# Mutating a helical minibinder against a winged helix-turn-helix regulator

The target, a winged helix-turn-helix transcriptional regulator from a Clostridiaceae bacterium: MDRIELEKRADMIKAISHPDRLCIVFGLCRHQCNVGQIQNKLGLSQSGLSQHLAKLKAAGIIRGERNGKQICYHVVDGLARDVVELVFIGLDMTEEDCF

The starting binder, 87 residues long: MSWEEFPEEAEEGLRELKESGASLNDIIKALAADLAKYLIEEAGGSVSSSTIESILSSVDSDDDDDYDASVDALIDALIDAAYESSS

Predicted structure:
């Protein structure tokens, strides 16, 4: 793996290594079309949520798909899923640590 | 990277850190450093534990209001350290 490819993969780690974004990815793994509940539970403004979703999308962690009048987000990156599983299952952390 | 390839000693270190009462922010920074180390080693590089601890100390001691800047600096410093020794 050359340095350019390493830095691209490192961008993914940067995107998920934030308490709010990690919790957003965790919530999406459980409830794909429920970003409004995640926003409310984290106490995020609409602009704050949009910035976090944009960072996750730019890093290739999530993908948005239109479902009627709503956009449903899916976690599509295997590393991000593995990190969430390590933190919340492997380390026995709970949703209360996020919310 | 896959879950099965993530080092077991890194997972145990994170669990010990959690059990000692570390905050979620501290655990996430330690996790980011471990993931970066794993990526560096997958690429054929290396970074020492003392280098990782030094960089984590400099980031953690700043008590930074901008969390993204702290993580970005941590990961960039680890990658730079891994490649500066390979000239």
């Amino acid at each position: 793996m050359d340095r350019i490819e390493l830095e691209k993969r490192a961008d993914m780690i940067k995107a998920i290594s934030h308490p709010d974004r990690l919790c957003i990815v965790f919530g999406l793994c459980r409830h794909q079309c429920n970003v409004g509940q995640i926003q409310n539970k984290l106490g995020l403004s609409q602009s704050g949520l949009s910035q976090h979703l944009a960072k996750l999308k730019a890093a290739g962690i999530i993908r948005g798909e239109r479902n009627g009048k709503q956009i449903c987000y899916h976690v599509v990156d295997g590393l991000a899923r593995d990190v969430v599983e390590l933190v919340f299952i492997g380390l026995d952390m709970t949703e209360e640590d996020c919310f | 990277m896959s879950w099965e390839e993530f080092p077991e000693e890194a997972e145990e270190g994170l669990r010990e850190l959690k059990e000692s009462g570390a905050s979620l922010n501290d655990i996430i920074k330690a996790l980011a450093a471990d993931l970066a180390k794993y990526l560096i080693e997958e690429a054929g590089g290396s970074v020492s534990s003392s280098t990782i601890e030094s960089i984590l100390s400099s980031v953690d001691s700043d008590d930074d209001d901008d969390y993204d800047a702290s993580v970005d600096a941590l990961i960039d410093a680890l990658i730079d350290a891994a490649y500066e020794s390979s000239s």

The site had hydrophobic and charged parts. Binder helix 1 lay against target Leu86, Gly90 and Leu91, helix 2 covered target Leu6, Ile13 and Pro19, and helix 4 offered carboxylates to target Arg3, Lys14, Arg21 and Lys55. Binding was never measured; all structures and outcomes here were computed.

## V71T+Y83E

V71T+Y83E came out level with the starting design in the prediction. Binder Thr71 touched target Ser17 as the similarly shaped valine had. In the binder's tail, Glu83 exchanged the tyrosine's packing on target Arg3 and Leu6 for a salt bridge to Arg3. Binder Asp80 lost its own bridge to that arginine, so one ion pair may simply have replaced another.

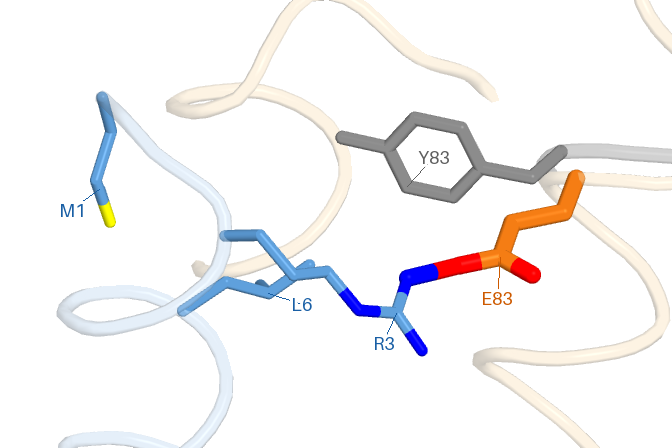
Y83E near target Met1, Arg3 and Leu6, with the old side chain gray, the new one orange and target residues blue. Dashes in these pictures mark polar contacts in a single prediction; some don't hold up in repeat predictions, and the text doesn't count them.

## E11Q

The prediction put E11Q about even with the running best, still the starting design. Glutamate in binder helix 1 had packed against target Leu86, which glutamine only grazed. Neither the charge nor that contact appeared essential.

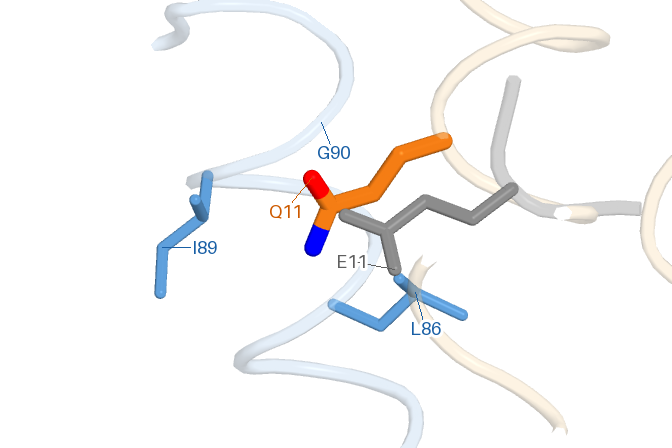
E11Q beside target Leu86, Ile89 and Gly90.

## L39M+I40Y+D72W

L39M+I40Y+D72W came out behind in the prediction. In binder helix 2, Met39 kept target Arg9 and Ile13 but lost Leu6, and Tyr40 made no lasting contact where isoleucine had brushed Leu6. Binder Trp72 still lay against target Lys14, without aspartate's complementary charge. Poorer coverage of Leu6 was a plausible cause, though the mutations were not separated.

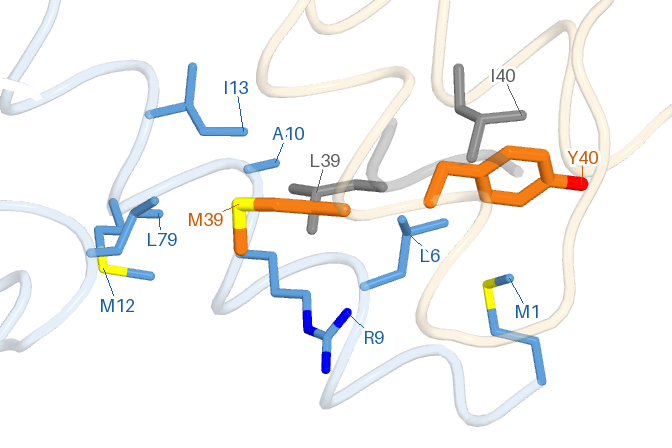
L39M+I40Y near target Leu6, Arg9 and Ile13.

## S57E

With S57E, the prediction was essentially unchanged. Neither serine nor glutamate at this position in binder helix 3 engaged the target.

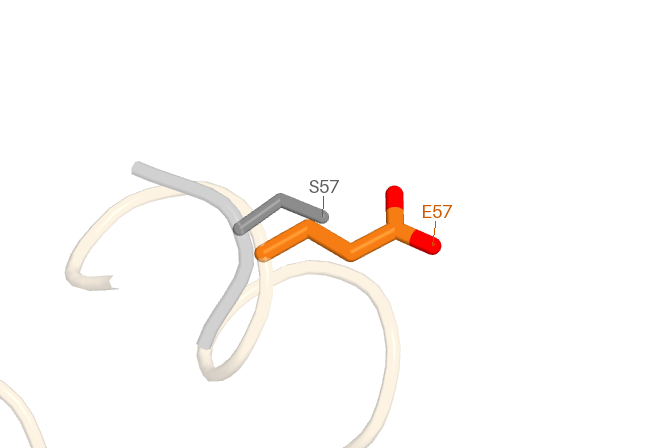
S57E, with no target residue near enough to draw.

## R15L+I40L

R15L+I40L came out level. Binder Arg15 had hydrogen-bonded to the backbone of target Gly90; leucine, whose side chain cannot do so, packed against target Leu91 instead, perhaps compensating. Binder Leu40 stayed as marginal to target Leu6 as isoleucine had been.

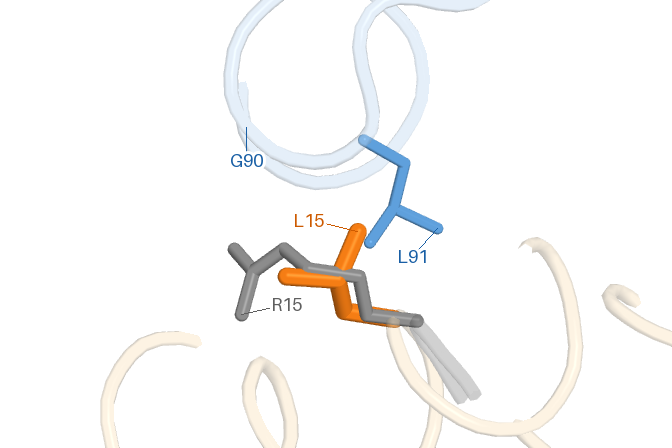
R15L beside target Gly90 and Leu91.

## E11Y+D72E

The prediction showed no clear change for E11Y+D72E. The large ring of binder Tyr11 extended the contact from target Leu86 to Gly90 and Leu91, and the residue hydrogen-bonded to the Gly90 backbone. Binder Glu72 preserved both the charge and the contact with target Lys14. Broader contact was evidently no guarantee of improvement.

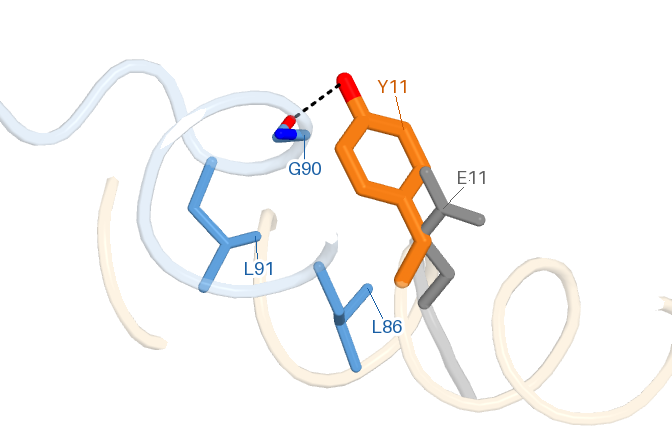
E11Y beside target Leu86, Gly90 and Leu91.

## S2T+E11M+K18I

S2T+E11M+K18I also finished even with the running best. Binder Met11 spread across target Leu86, Gly90 and Leu91. Binder Ile18 retained the lysine's packing on target Leu91 and Met93 but gave up its hydrogen bonds to the Leu91 and Asp92 backbone, possibly offsetting any gain. Binder Thr2, like serine, scarcely reached target Asp82.

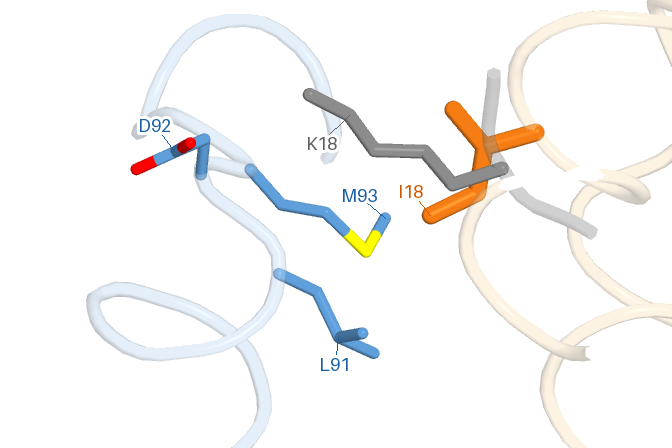
K18I beside target Leu91, Asp92 and Met93.

## L14V

For L14V, the predicted result was a tie. The shorter side chain in binder helix 1 kept target Leu91 and added Gly90, while binder Arg15 and Lys18 lost their hydrogen bonds to the backbone of target Gly90 and Asp92, respectively.

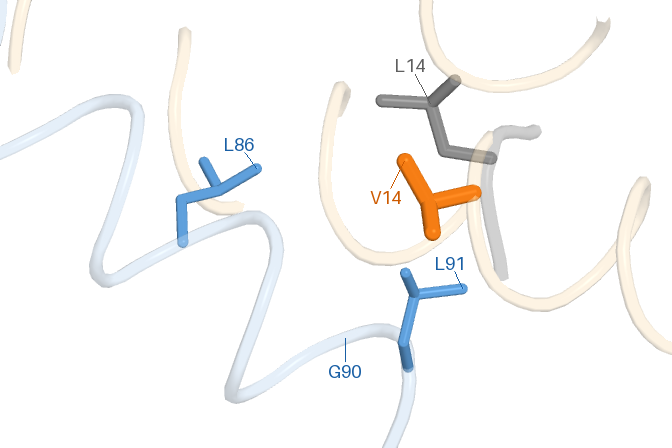
L14V near target Leu86, Gly90 and Leu91.

## Y83H

Y83H came out neither ahead nor behind. The smaller ring in the binder's tail stayed on target Arg3 and swapped Leu6 for Met1, suggesting that tyrosine's particular fit mattered little.

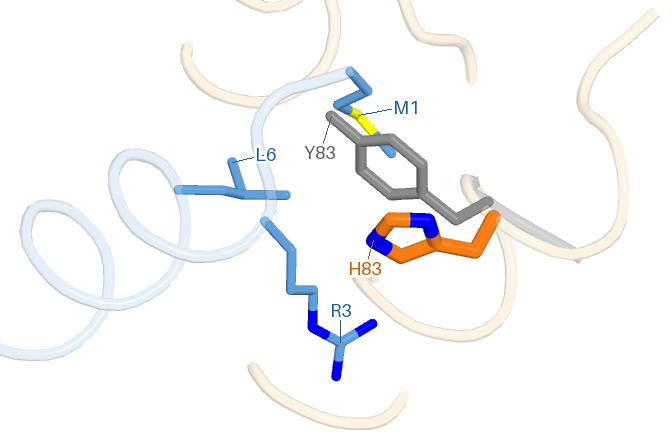
Y83H near target Met1, Arg3 and Leu6.

## L24K+I27M+Y83K

The prediction left L24K+I27M+Y83K level as well. In binder helix 2, Lys24 largely lost the leucine's contact with target Met93, and Met27 shifted from Met93 to target Leu91. Binder Lys83 replaced aromatic packing with a positive charge near target Arg3. That repulsion carried no evident net cost, perhaps because a tail can move.

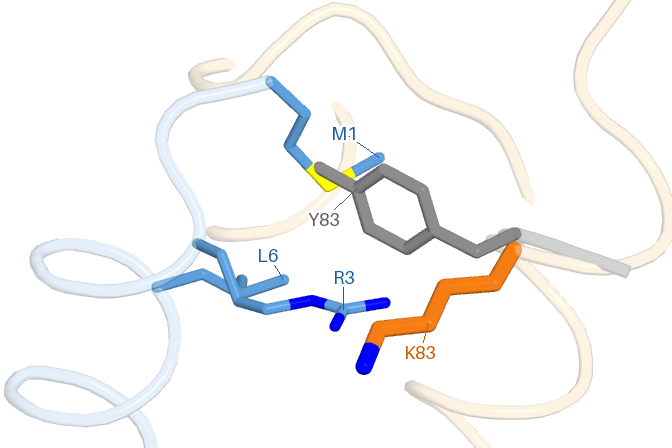
Y83K near target Met1, Arg3 and Leu6.

## L14M+Y67H+Y83E

L14M+Y67H+Y83E came out ahead in the prediction and became the running best. Binder Met14, long and flexible, reached target Leu86 and Val87, whereas leucine had touched Leu91. In binder helix 4, His67 kept the tyrosine's contact with target His18, lost Pro19 and gained a hydrogen bond to the Ser17 backbone. Binder Leu24 and Ile27 picked up target Pro19 and Leu91, respectively.

This time binder Glu83 had no persistent partner. Positions 14 and 67 were thus the likelier sources of the gain, but neither mutation was tested alone.

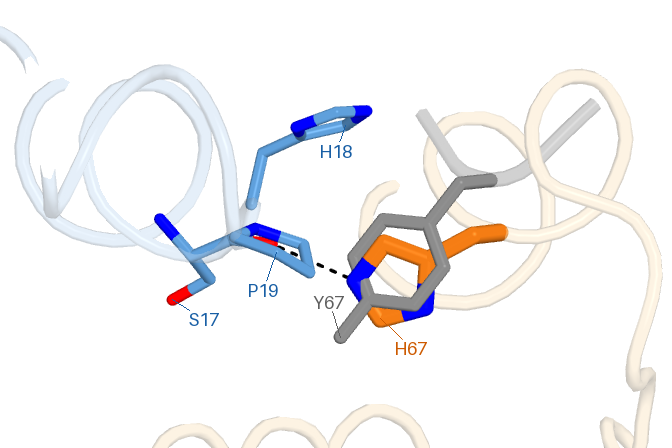
Y67H beside target Ser17, His18 and Pro19.

## F6D+I75L+E84M

Against the new running best, F6D+I75L+E84M came out behind. Binder Phe6 had packed on target Leu86, and the small, charged aspartate lost that contact. Binder Met84 lost the glutamate's packing and backbone hydrogen bond with target Met1. Binder Leu75 retained target Ala10, Ile13 and Lys14, so the losses at positions 6 and 84 offered the readier explanation.

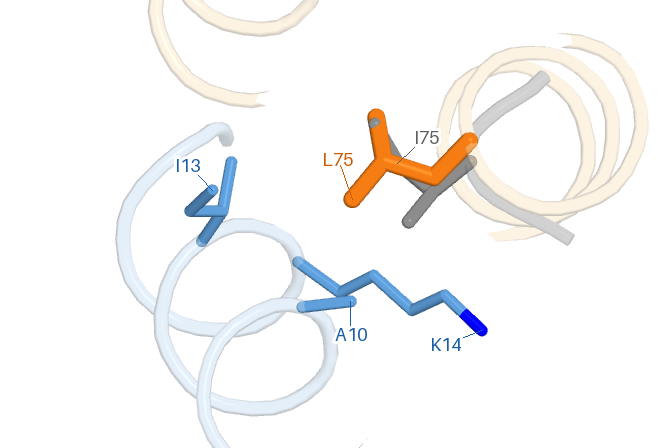
I75L beside target Ala10, Ile13 and Lys14.

## P7A

P7A came out ahead in the prediction and was carried forward. Both proline and alanine touched target Leu86, but alanine restores a backbone NH and favors helix formation, which may have let binder helix 1 settle better. Binder Trp3 gained target Leu86, binder Arg15 formed a salt bridge with target Asp92, and binder Leu39 reached target Leu79.

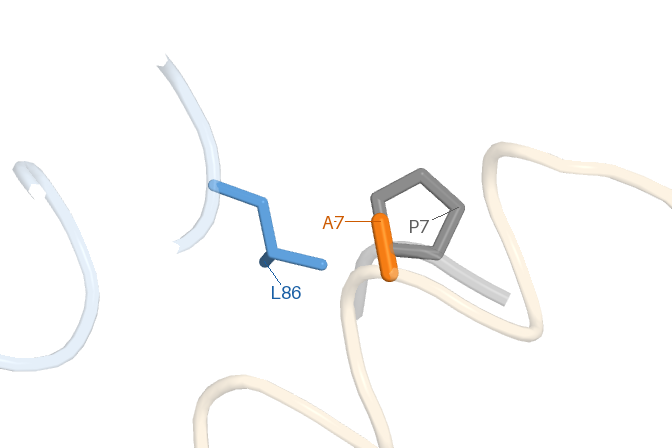
P7A beside target Leu86.

## D72Q+A82I+E83R

The prediction placed D72Q+A82I+E83R behind the running best. Binder Gln72 stayed against target Lys14 but lacked a negative charge, and the bulkier Ile82 lost alanine's contact with target Met1. Binder Arg83, where glutamate had only skimmed Met1, paired with target Glu7 but approached the like-charged Arg3.

Binder Ile40 and Ala43 also lost target Leu6, and Ala43 lost its backbone hydrogen bond with target Asp2. The grip on the target's N-terminus appeared disturbed, though no single mutation could be blamed.

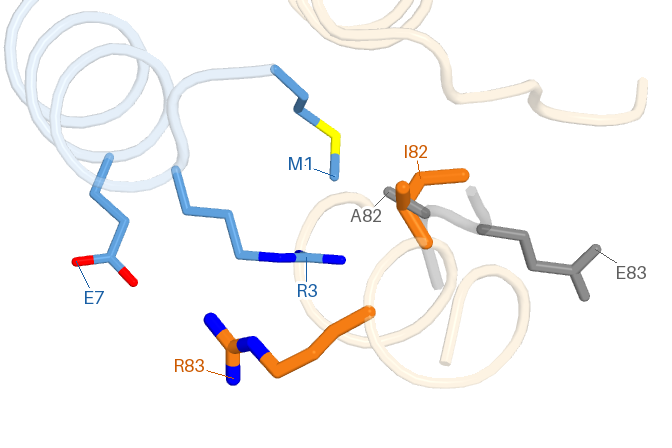
A82I+E83R near target Met1, Arg3 and Glu7.

## E11M+E41Q

E11M+E41Q came out about even. Binder Glu11 had by now shifted onto target Ile89; methionine covered Leu86, Ile89 and Gly90. Binder Ala7 lost target Leu86, and binder Arg15 traded its bonds to target Ile89 and Asp92 for a hydrogen bond to the Gly90 backbone. Binder position 41 had no stable contact before or after.

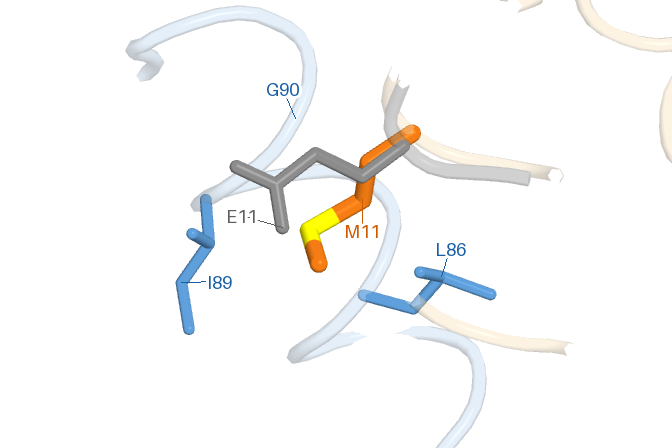
E11M beside target Leu86, Ile89 and Gly90.

## E11M+S87Q

In the prediction, E11M+S87Q came out ahead and became the running best. Binder Met11 again widened the contact from target Ile89 to include Leu86 and Gly90, with the same changes at binder Ala7 and Arg15. At the binder's C-terminus, neither Ser87 nor Gln87 held on to the target. The contacts did not explain why this mutant fared better than the previous one, so methionine alone could not be credited.

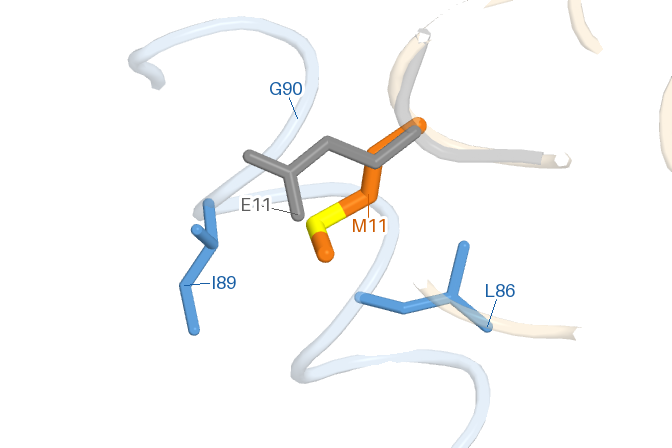
E11M with target Leu86, Ile89 and Gly90.

## The final design

The best design carried P7A+E11M+L14M+Y67H+Y83E+S87Q: MSWEEFAEEAMEGMRELKESGASLNDIIKALAADLAKYLIEEAGGSVSSSTIESILSSVDSDDDDDHDASVDALIDALIDAAEESSQ

It came out far ahead of the start in the prediction, with a confidently modelled interface.

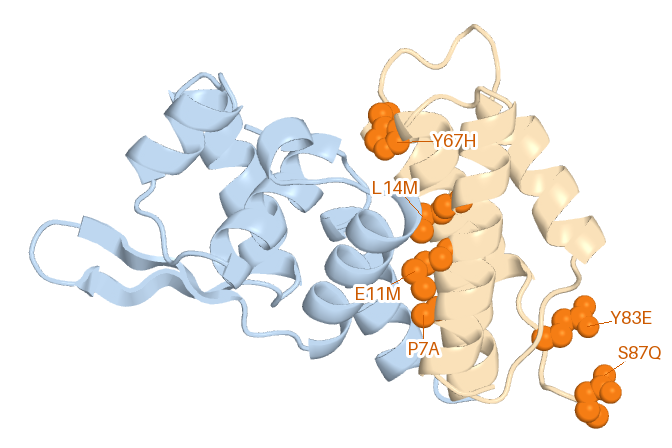
The final complex, with the target pale blue, the binder pale orange and the changed side chains as orange spheres.

## What the target wants from a binder

The predictions favored hydrophobic coverage of the target's Leu86–Leu91 stretch by binder Trp3, Met11 and Met14, with Arg15 and Lys18 hydrogen-bonding to its backbone, although those bonds could be traded without clear cost. Alanine over proline at binder position 7 was the only gain isolated to one mutation.

Aliphatic binder residues carried the central packing: Leu24 and Ile28 on target Pro19, Leu35, Leu39 and Ile75 on target Ile13, and Ile40, Ala43 and Ile79 on target Leu6. Alongside them, the favored design placed His67 at the backbone of target Ser17, Asp68 against target Arg21 and Lys55, and Asp76 against target Lys14. Binder Ala82 and Glu84 held target Met1, while position 83 tolerated varied side chains.

The predictions disfavored mutants that loosened contact with target Leu6 or Met1 through changes such as bulk at binder position 40 or 82, or that removed binder Phe6, Glu84 or the negative charge at position 72. Each warning came from combined mutations, so none was established on its own.